The target was a lytic transglycosylase from Planctomycetaceae, possibly a single domain of the full protein.

Target sequence: MKLIYGSRWFRAKHRMTEVWDEEHAMRAHLEKRPYAVLIEDGYVLRCFLEIDRDYVGVGFLDEHKREFLSYQFQEVEAGRLFLTMANYRKFEGEGDHTIEGTTYYFRMDGGLTIETEDFSTAVVSTKKTQVNVDGNWEGYPEFGNYNSITRVNR

The site lay mainly across the target's strands, where Tyr55, Met85 and Tyr105 sat among polar and charged side chains, with Arg8 and Arg11 nearby. The starting design, a 93-residue minibinder, met it chiefly through helices 3 and 4 and adjoining loops.

Starting sequence: MSKKEKYIDYYNRNSGSALISIVPEDESILEDEKFKEMLKDVIKEIKESGKLTRQVFKEYLVKYGFDVLKFKLNYVKITPEELINEFKKIINN

The two are predicted to dock like this:
Amino acid sequence: MKLIYGSRWFRAKHRMTEVWDEEHAMRAHLEKRPYAVLIEDGYVLRCFLEIDRDYVGVGFLDEHKREFLSYQFQEVEAGRLFLTMANYRKFEGEGDHTIEGTTYYFRMDGGLTIETEDFSTAVVSTKKTQVNVDGNWEGYPEFGNYNSITRVNR
Amino acid sequence: MSKKEKYIDYYNRNSGSALISIVPEDESILEDEKFKEMLKDVIKEIKESGKLTRQVFKEYLVKYGFDVLKFKLNYVKITPEELINEFKKIINN
């Protein structure tokens, strides 16, 4: 896999706002300054990360560079991230036309709220339940090592 | 929903117009300095992308440590410029 670093991910253009070399990105990481990472697998974009101090966001990209899944992590203890939100989106056609979105809101005590939106009707349905959240914990990534937080299956 | 209503709704969510009305449970959040700083970043997002979706706004809420479930986020018919102006009113309050 190939890593590309930058200042910020530009959602509308599917590229970095400014591409950085590895040394620049490493300094940003160590100094807790915001930066972004694009991960490519062969000729295909896999995901991007937005790393900003105690926040880590991950956006997974489909073959049309659309975010079909995203994770939002918060550093809730020193060196430990908790996955607080995950969003799944279904698209119509090849454009950026969302037809359904499902959002999972996780609490550290196991509370889970699930919101599903049908974009054709604008109806939102909500379900609340309990779940084992042991798998929501991750170590804060070392620079250049993002494998664990970029797992699609959790 | 009729075919016409579906098309209009679909167009608004995906046309690049800003599509959010934000109703916090606690109106005092509108004076919170961290929330105002978040809105400054959201304005940058709107200027770059030409739109703001509920999902993107929820991501900003998480980034700044806010509880997403304490906000009601509704789609509205508003231009990006109009939405930016509403956020500026909050920032300058």

All structures and outcomes came from computational prediction, not laboratory measurement. Each variant was built on and compared with the current lead, initially the starting design. All mutations were in the binder.

The first variant combined p.Arg13Phe, in helix 1 against target Phe119, with p.Leu69Tyr, in the loop after helix 4 against target Tyr105 and Thr113. It came out far behind in the prediction, with no reliable placement on the target. Either aromatic ring may have fitted poorly.

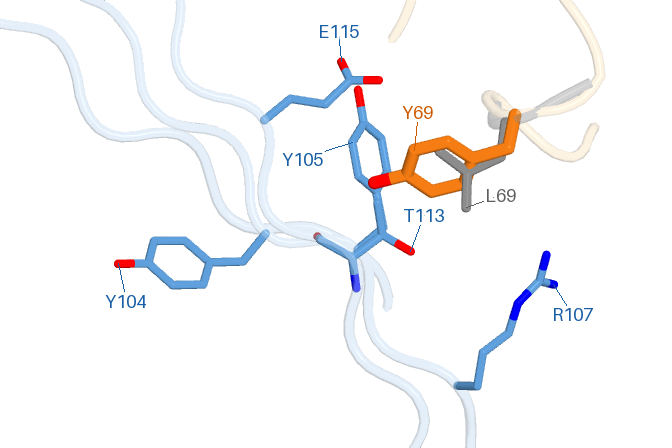
The p.Leu69Tyr site near target Tyr105 and Thr113, overlaid on the earlier pose, with the old side chain gray, the new one orange and target residues blue. The close-ups each come from a single predicted structure, whose polar contacts are dashed; only those that persist from model to model count as bonds in the text.

In helix 4, p.Arg54Ile replaced an arginine that formed a salt bridge with target Glu117. The mutation was expected to hurt. Isoleucine made no stable contact, suggesting that a short, uncharged side chain could not engage this acidic patch.

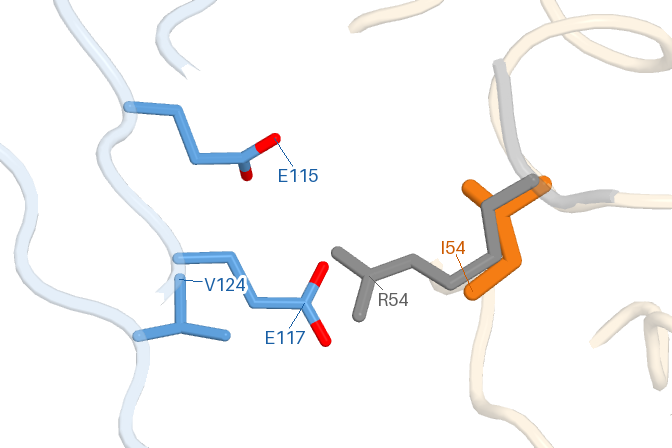
The p.Arg54Ile mutation near target Glu115, Glu117 and Val124.

Next, p.Leu69Gly removed the side chain resting on target Tyr105 and Thr113. This variant fell far behind in the prediction and could not be docked with confidence. Glycine probably both sacrificed hydrophobic contact and loosened the loop.

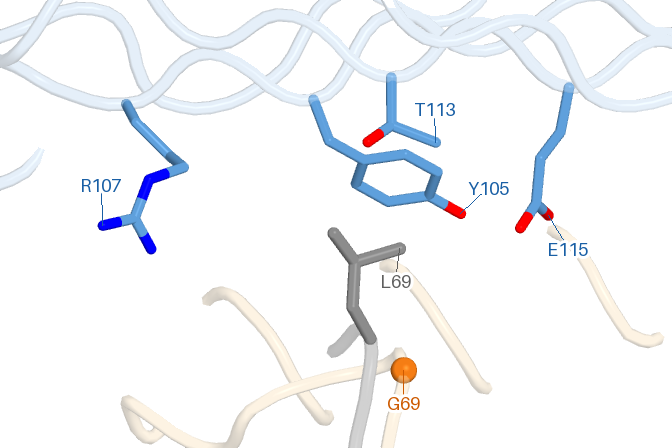
The p.Leu69Gly mutation beside target Tyr105 and Thr113.

With p.Leu69Lys, the same leucine gave way to a long, charged residue. This was expected to hurt greatly, and the binder's position became uncertain. Lysine was probably a poor partner for the tyrosine ring and may have been repelled by target Arg107.

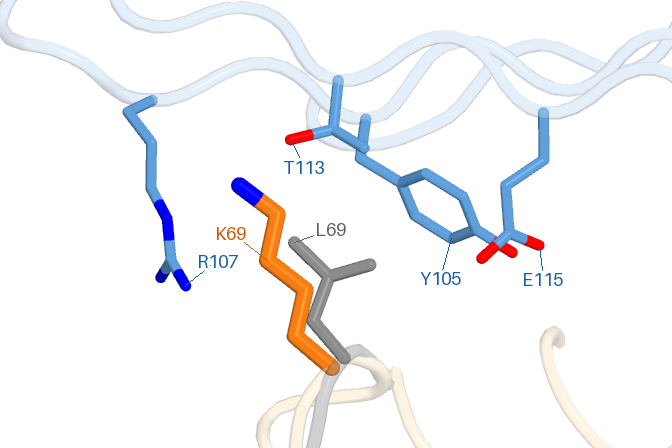
The p.Leu69Lys mutation near target Tyr105, Arg107 and Thr113, overlaid on the earlier pose.

Two helix 4 mutations followed, p.Glu59Leu and p.Val62Gln. The glutamate had made a salt bridge to target Arg11 and a hydrogen bond to Ser70, while the valine nestled among target Tyr55, Gln72, Gln74 and Met85. The pair came out far behind in the prediction. The binder shifted, and its Leu59 touched only target Gln72, while Gln62 hydrogen-bonded to target Thr84 but left Tyr55 and Gln72. Lost charge pairing, poorer packing or both could have been responsible.

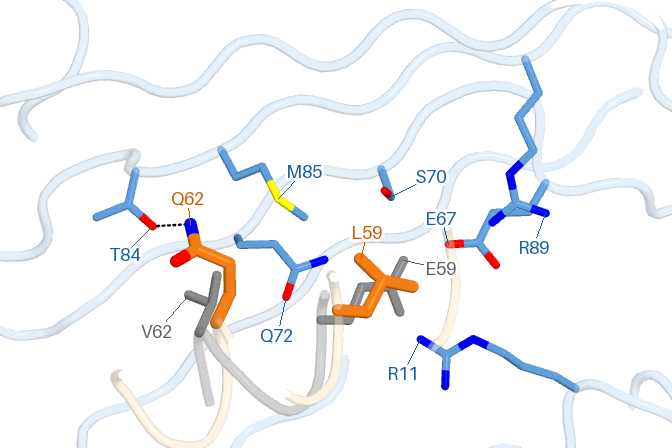
The p.Glu59Leu and p.Val62Gln mutations near target Arg11, Ser70, Gln72, Thr84 and Met85.

Another variant carried p.Asn14Tyr, p.Glu25Lys, p.Gln55Glu and p.Leu69Glu. Binder Asn14 had touched target His97, Gln55 target Asn87, and Leu69 target Tyr105 and Thr113; Glu25 had no regular partner. Together they were expected to hurt severely, and no trustworthy complex emerged. A charge at position 69 was a plausible cause, though it was not isolated here.

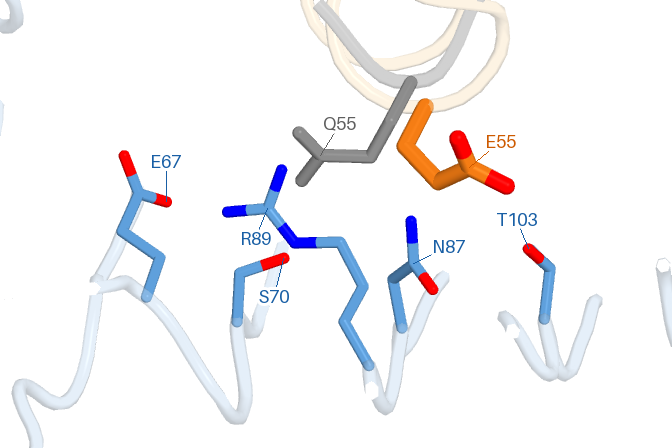
The p.Gln55Glu site near target Asn87 and Arg89, overlaid on the earlier pose.

The mutation p.Lys63Asn, at a helix 4 lysine that touched target Tyr55 and formed a salt bridge with Asp52, was paired with p.Leu69Tyr at the Tyr105 contact. The prediction put this variant far behind, without a dependable binding mode. Both variants containing Tyr69 had now fared alike, but neither tested it alone.

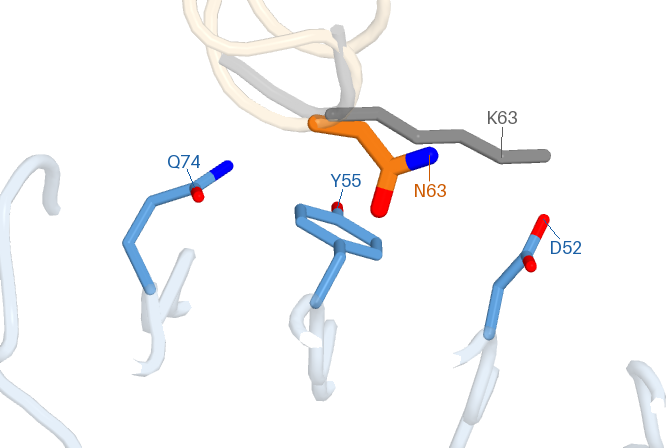
The p.Lys63Asn site near target Asp52 and Tyr55, overlaid on the earlier pose.

In helix 3, p.Glu48Gln neutralized a residue that paired with target Arg8 and lay against Phe10. It came out ahead in the prediction and became the current lead. Gln48 kept the Phe10 contact and hydrogen-bonded to target Arg8 and Thr17. The binder also moved, letting its Asp41 take over the Arg8 salt bridge, which may explain why the charge was dispensable.

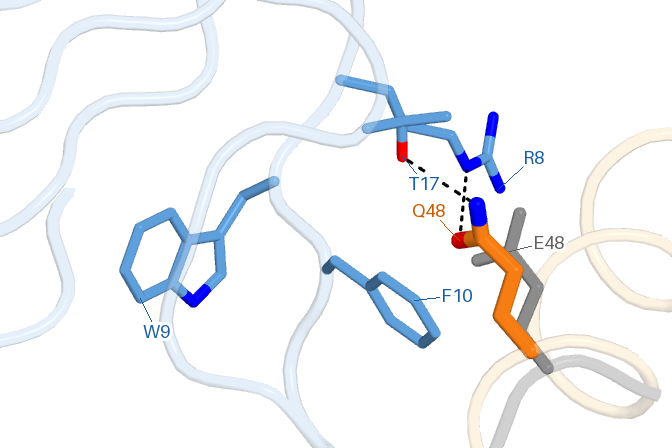
The p.Glu48Gln mutation beside target Arg8, Phe10 and Thr17.

The next variant combined the reversion p.Gln48Glu, at that same contact, with p.Thr53Asp, p.Gln55Leu and p.Tyr75Leu. Binder Gln55 had touched target Asn87 and Arg89, whereas Thr53, just before helix 4, and Tyr75, in strand 2, lacked lasting contacts. The set was expected to help and was carried forward as the current lead. In a shifted pose, Glu48 again paired with target Arg8. Asp53 formed a salt bridge with target Arg89 and touched Phe119, Leu55 spread across target Asn87, Arg89, Gly101 and Phe119, and Leu75 reached target Ala122. The added charge pairing and nonpolar contact probably helped, but no single mutation could be credited.

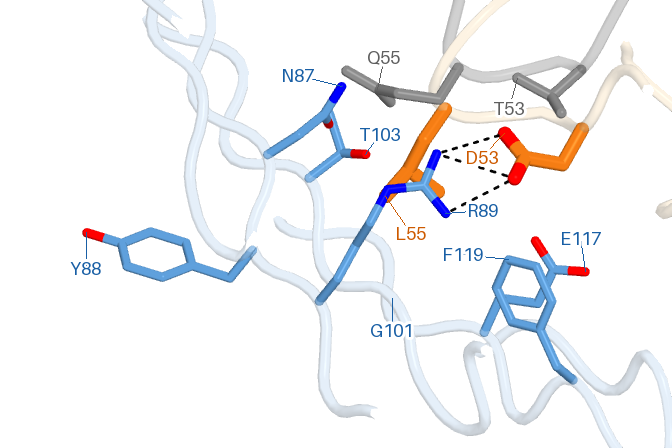
The p.Thr53Asp and p.Gln55Leu mutations near target Asn87, Arg89, Gly101 and Phe119.

The reversions p.Asp53Thr, p.Leu55Gln and p.Leu75Tyr then replaced the residues facing target Arg89, Phe119 and Ala122, alongside p.Val56Ile at a valine that grazed target Arg89. This variant came out behind in the prediction. The binder moved and its Ile56 met target Arg11, but Thr53 lost contact and Gln55 kept only target Asn87, consistent with the reverted positions mattering as a group.

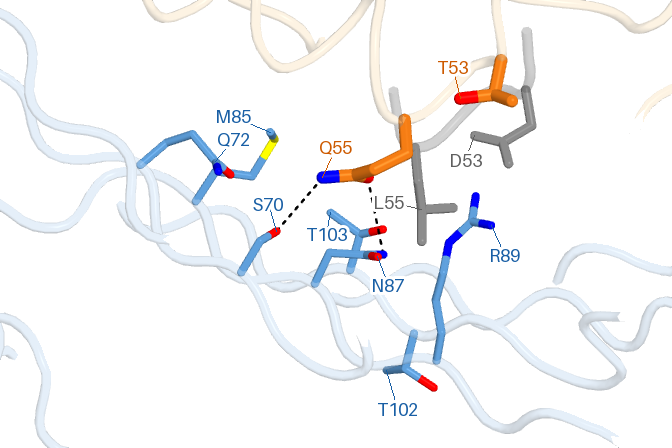
The p.Asp53Thr and p.Leu55Gln mutations near target Asn87 and Arg89.

Together, p.Asp53Leu and p.Arg54Tyr replaced the partners of target Arg89 and Glu117, respectively. They were expected to hurt considerably. Leu53 only brushed the target, and Tyr54 lay against target Glu117 without a complementary charge. Losing both salt bridges was the likely cause, even though binder Glu59 picked up target Arg89.

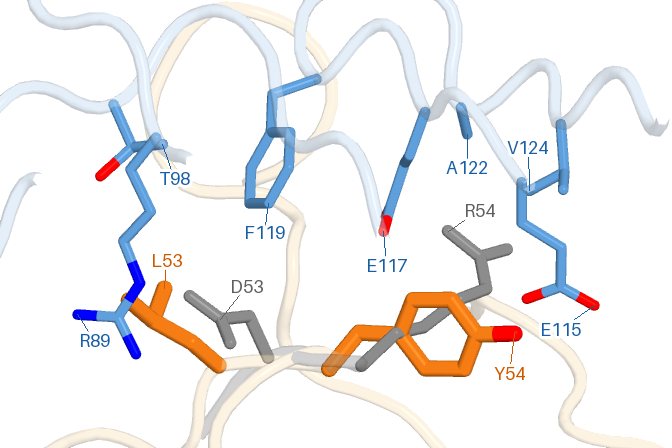
The p.Asp53Leu and p.Arg54Tyr mutations near target Arg89, Glu117 and Phe119.

In helix 3, p.Ser49Phe enlarged a residue that skimmed target Ala12, while p.Leu69Ala shortened the one against target Tyr105 and Thr113. The prediction placed the pair behind. Phe49 settled against target Arg11 and Ala12, but Ala69 held no contact. The setback was milder than with Gly69, perhaps because Phe49 compensated or alanine kept the loop firmer, although the lead also differed.

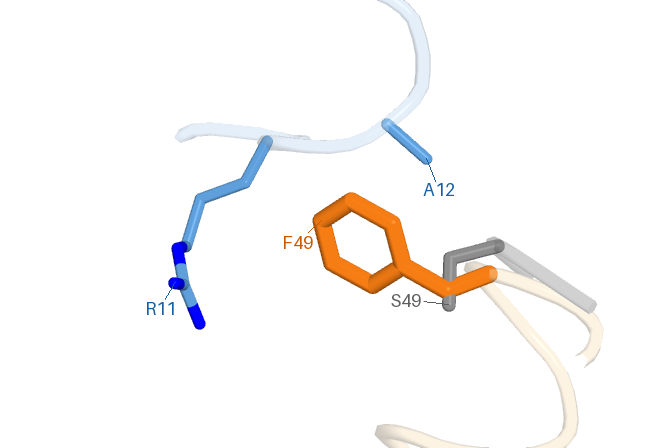
The p.Ser49Phe mutation beside target Arg11 and Ala12.

A further variant joined p.Lys63Leu, at the contact with target Asp52 and Tyr55, to p.Gly65Arg, at a loop glycine just within reach of target Gln74. It was expected to hurt. Leu63 kept only Tyr55, while Arg65 formed salt bridges with target Asp52 and Asp54 but approached the like-charged target Arg53. Binder Glu45 and Glu48 lost their salt bridges to target Arg11 and Arg8, which may have outweighed the gains.

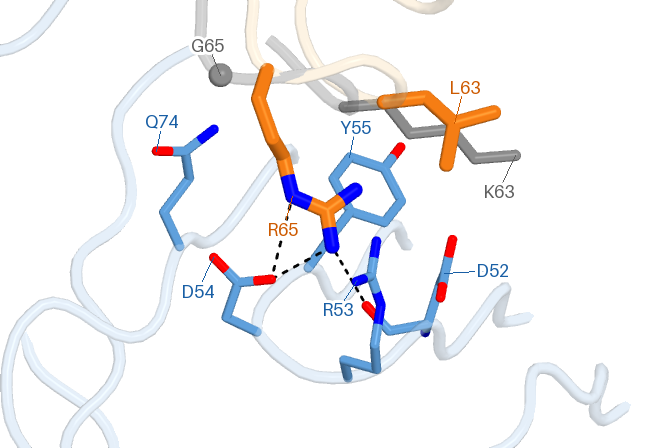
The p.Lys63Leu and p.Gly65Arg mutations near target Asp52, Arg53, Asp54 and Tyr55.

On its own, p.Lys63Glu reversed the charge beside target Asp52 and Tyr55. It came out far behind in the prediction, with no credible docking. Repulsion from target Asp52, and possibly Glu50, was the likely reason.

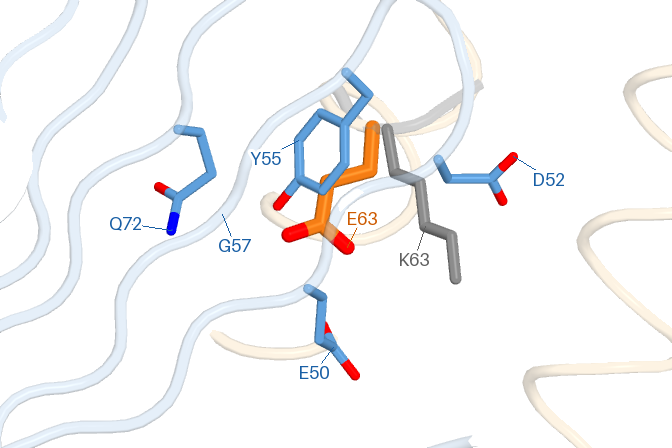
The p.Lys63Glu mutation near target Glu50, Asp52 and Tyr55, overlaid on the earlier pose.

The combination of p.Lys51Leu, p.Arg54Ala, p.Val62Ala and p.Val68Asn altered the salt bridges to target Asp96 and Glu117, the packing around target Met85, and a loop contact with target Tyr105, respectively. It was expected to hurt badly. Leu51 and Asn68 lost contact, Ala54 and Ala62 retained less, and the binder shifted, pulling its Leu69 off target Tyr105 and Thr113. These losses probably accumulated.

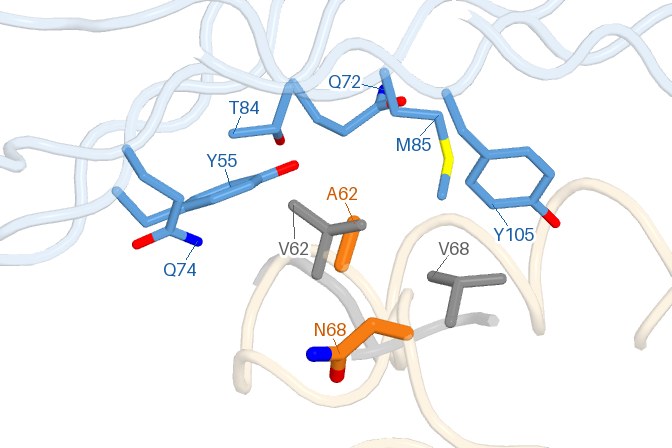
The p.Val62Ala and p.Val68Asn mutations near target Gln72, Met85 and Tyr105.

The mutation p.Ile22Pro, at a strand 1 position without stable target contact, accompanied p.Val68Ile, at the valine against target Tyr105. This pair came out ahead in the prediction and became the current lead. Ile68 spanned target Met85 and Tyr105, and binder Lys63 regained its salt bridge with target Asp52. The larger side chain plausibly filled the hydrophobic patch better, though an indirect effect of Pro22, still without contacts, could not be excluded.

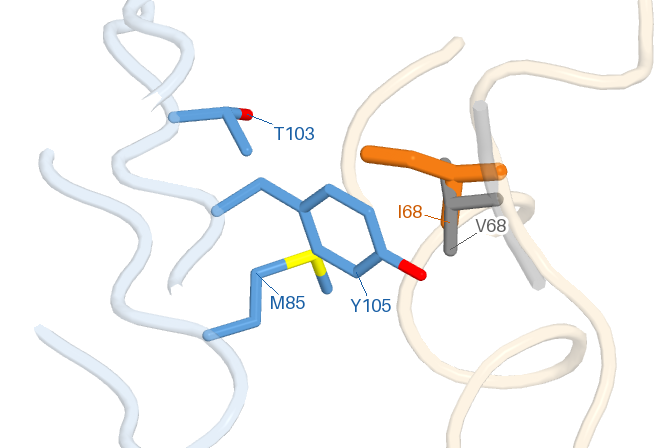
The p.Val68Ile mutation beside target Met85, Thr103 and Tyr105.

That variant was the best overall, carrying p.Ile22Pro, p.Thr53Asp, p.Gln55Leu, p.Val68Ile and p.Tyr75Leu. It came out far ahead of the starting design in the prediction, with a confidently modelled interface.

Final sequence: MSKKEKYIDYYNRNSGSALISPVPEDESILEDEKFKEMLKDVIKEIKESGKLDRLVFKEYLVKYGFDILKFKLNLVKITPEELINEFKKIINN

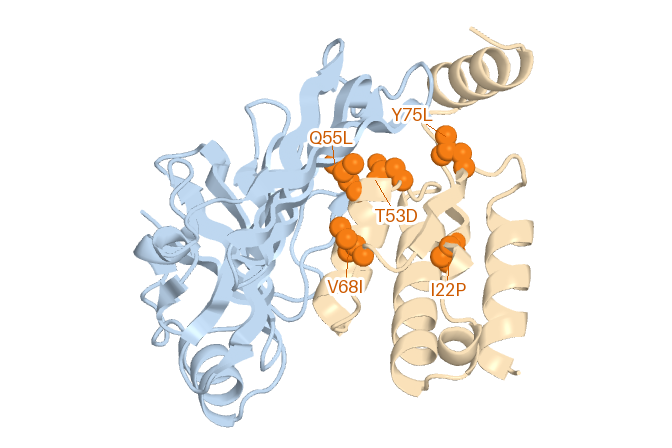
The final complex, with the target pale blue, the binder pale orange and side chains differing from the start as orange spheres.

Overall, the predictions favored aliphatic binder side chains on the target's nonpolar patches: Leu69 on Tyr105 and Thr113, Ile68 on Met85 and Tyr105, Val62 beside Met85, Leu55 by Phe119 and Leu75 on Ala122. Around these, they favored complementary charges, with binder Arg54 facing target Glu117, Lys63 facing Asp52, Asp53 facing Arg89 and Glu59 facing Arg11. Binder Lys58, never mutated, paired with target Glu115, and position 48 accepted glutamate or glutamine beside target Arg8. Single mutations gave the clearest evidence of what to avoid: glycine or lysine at binder position 69, isoleucine at 54 and an acid at 63. The preferences at 53, 55, 59, 62, 68 and 75 rested on combined mutations and were less certain.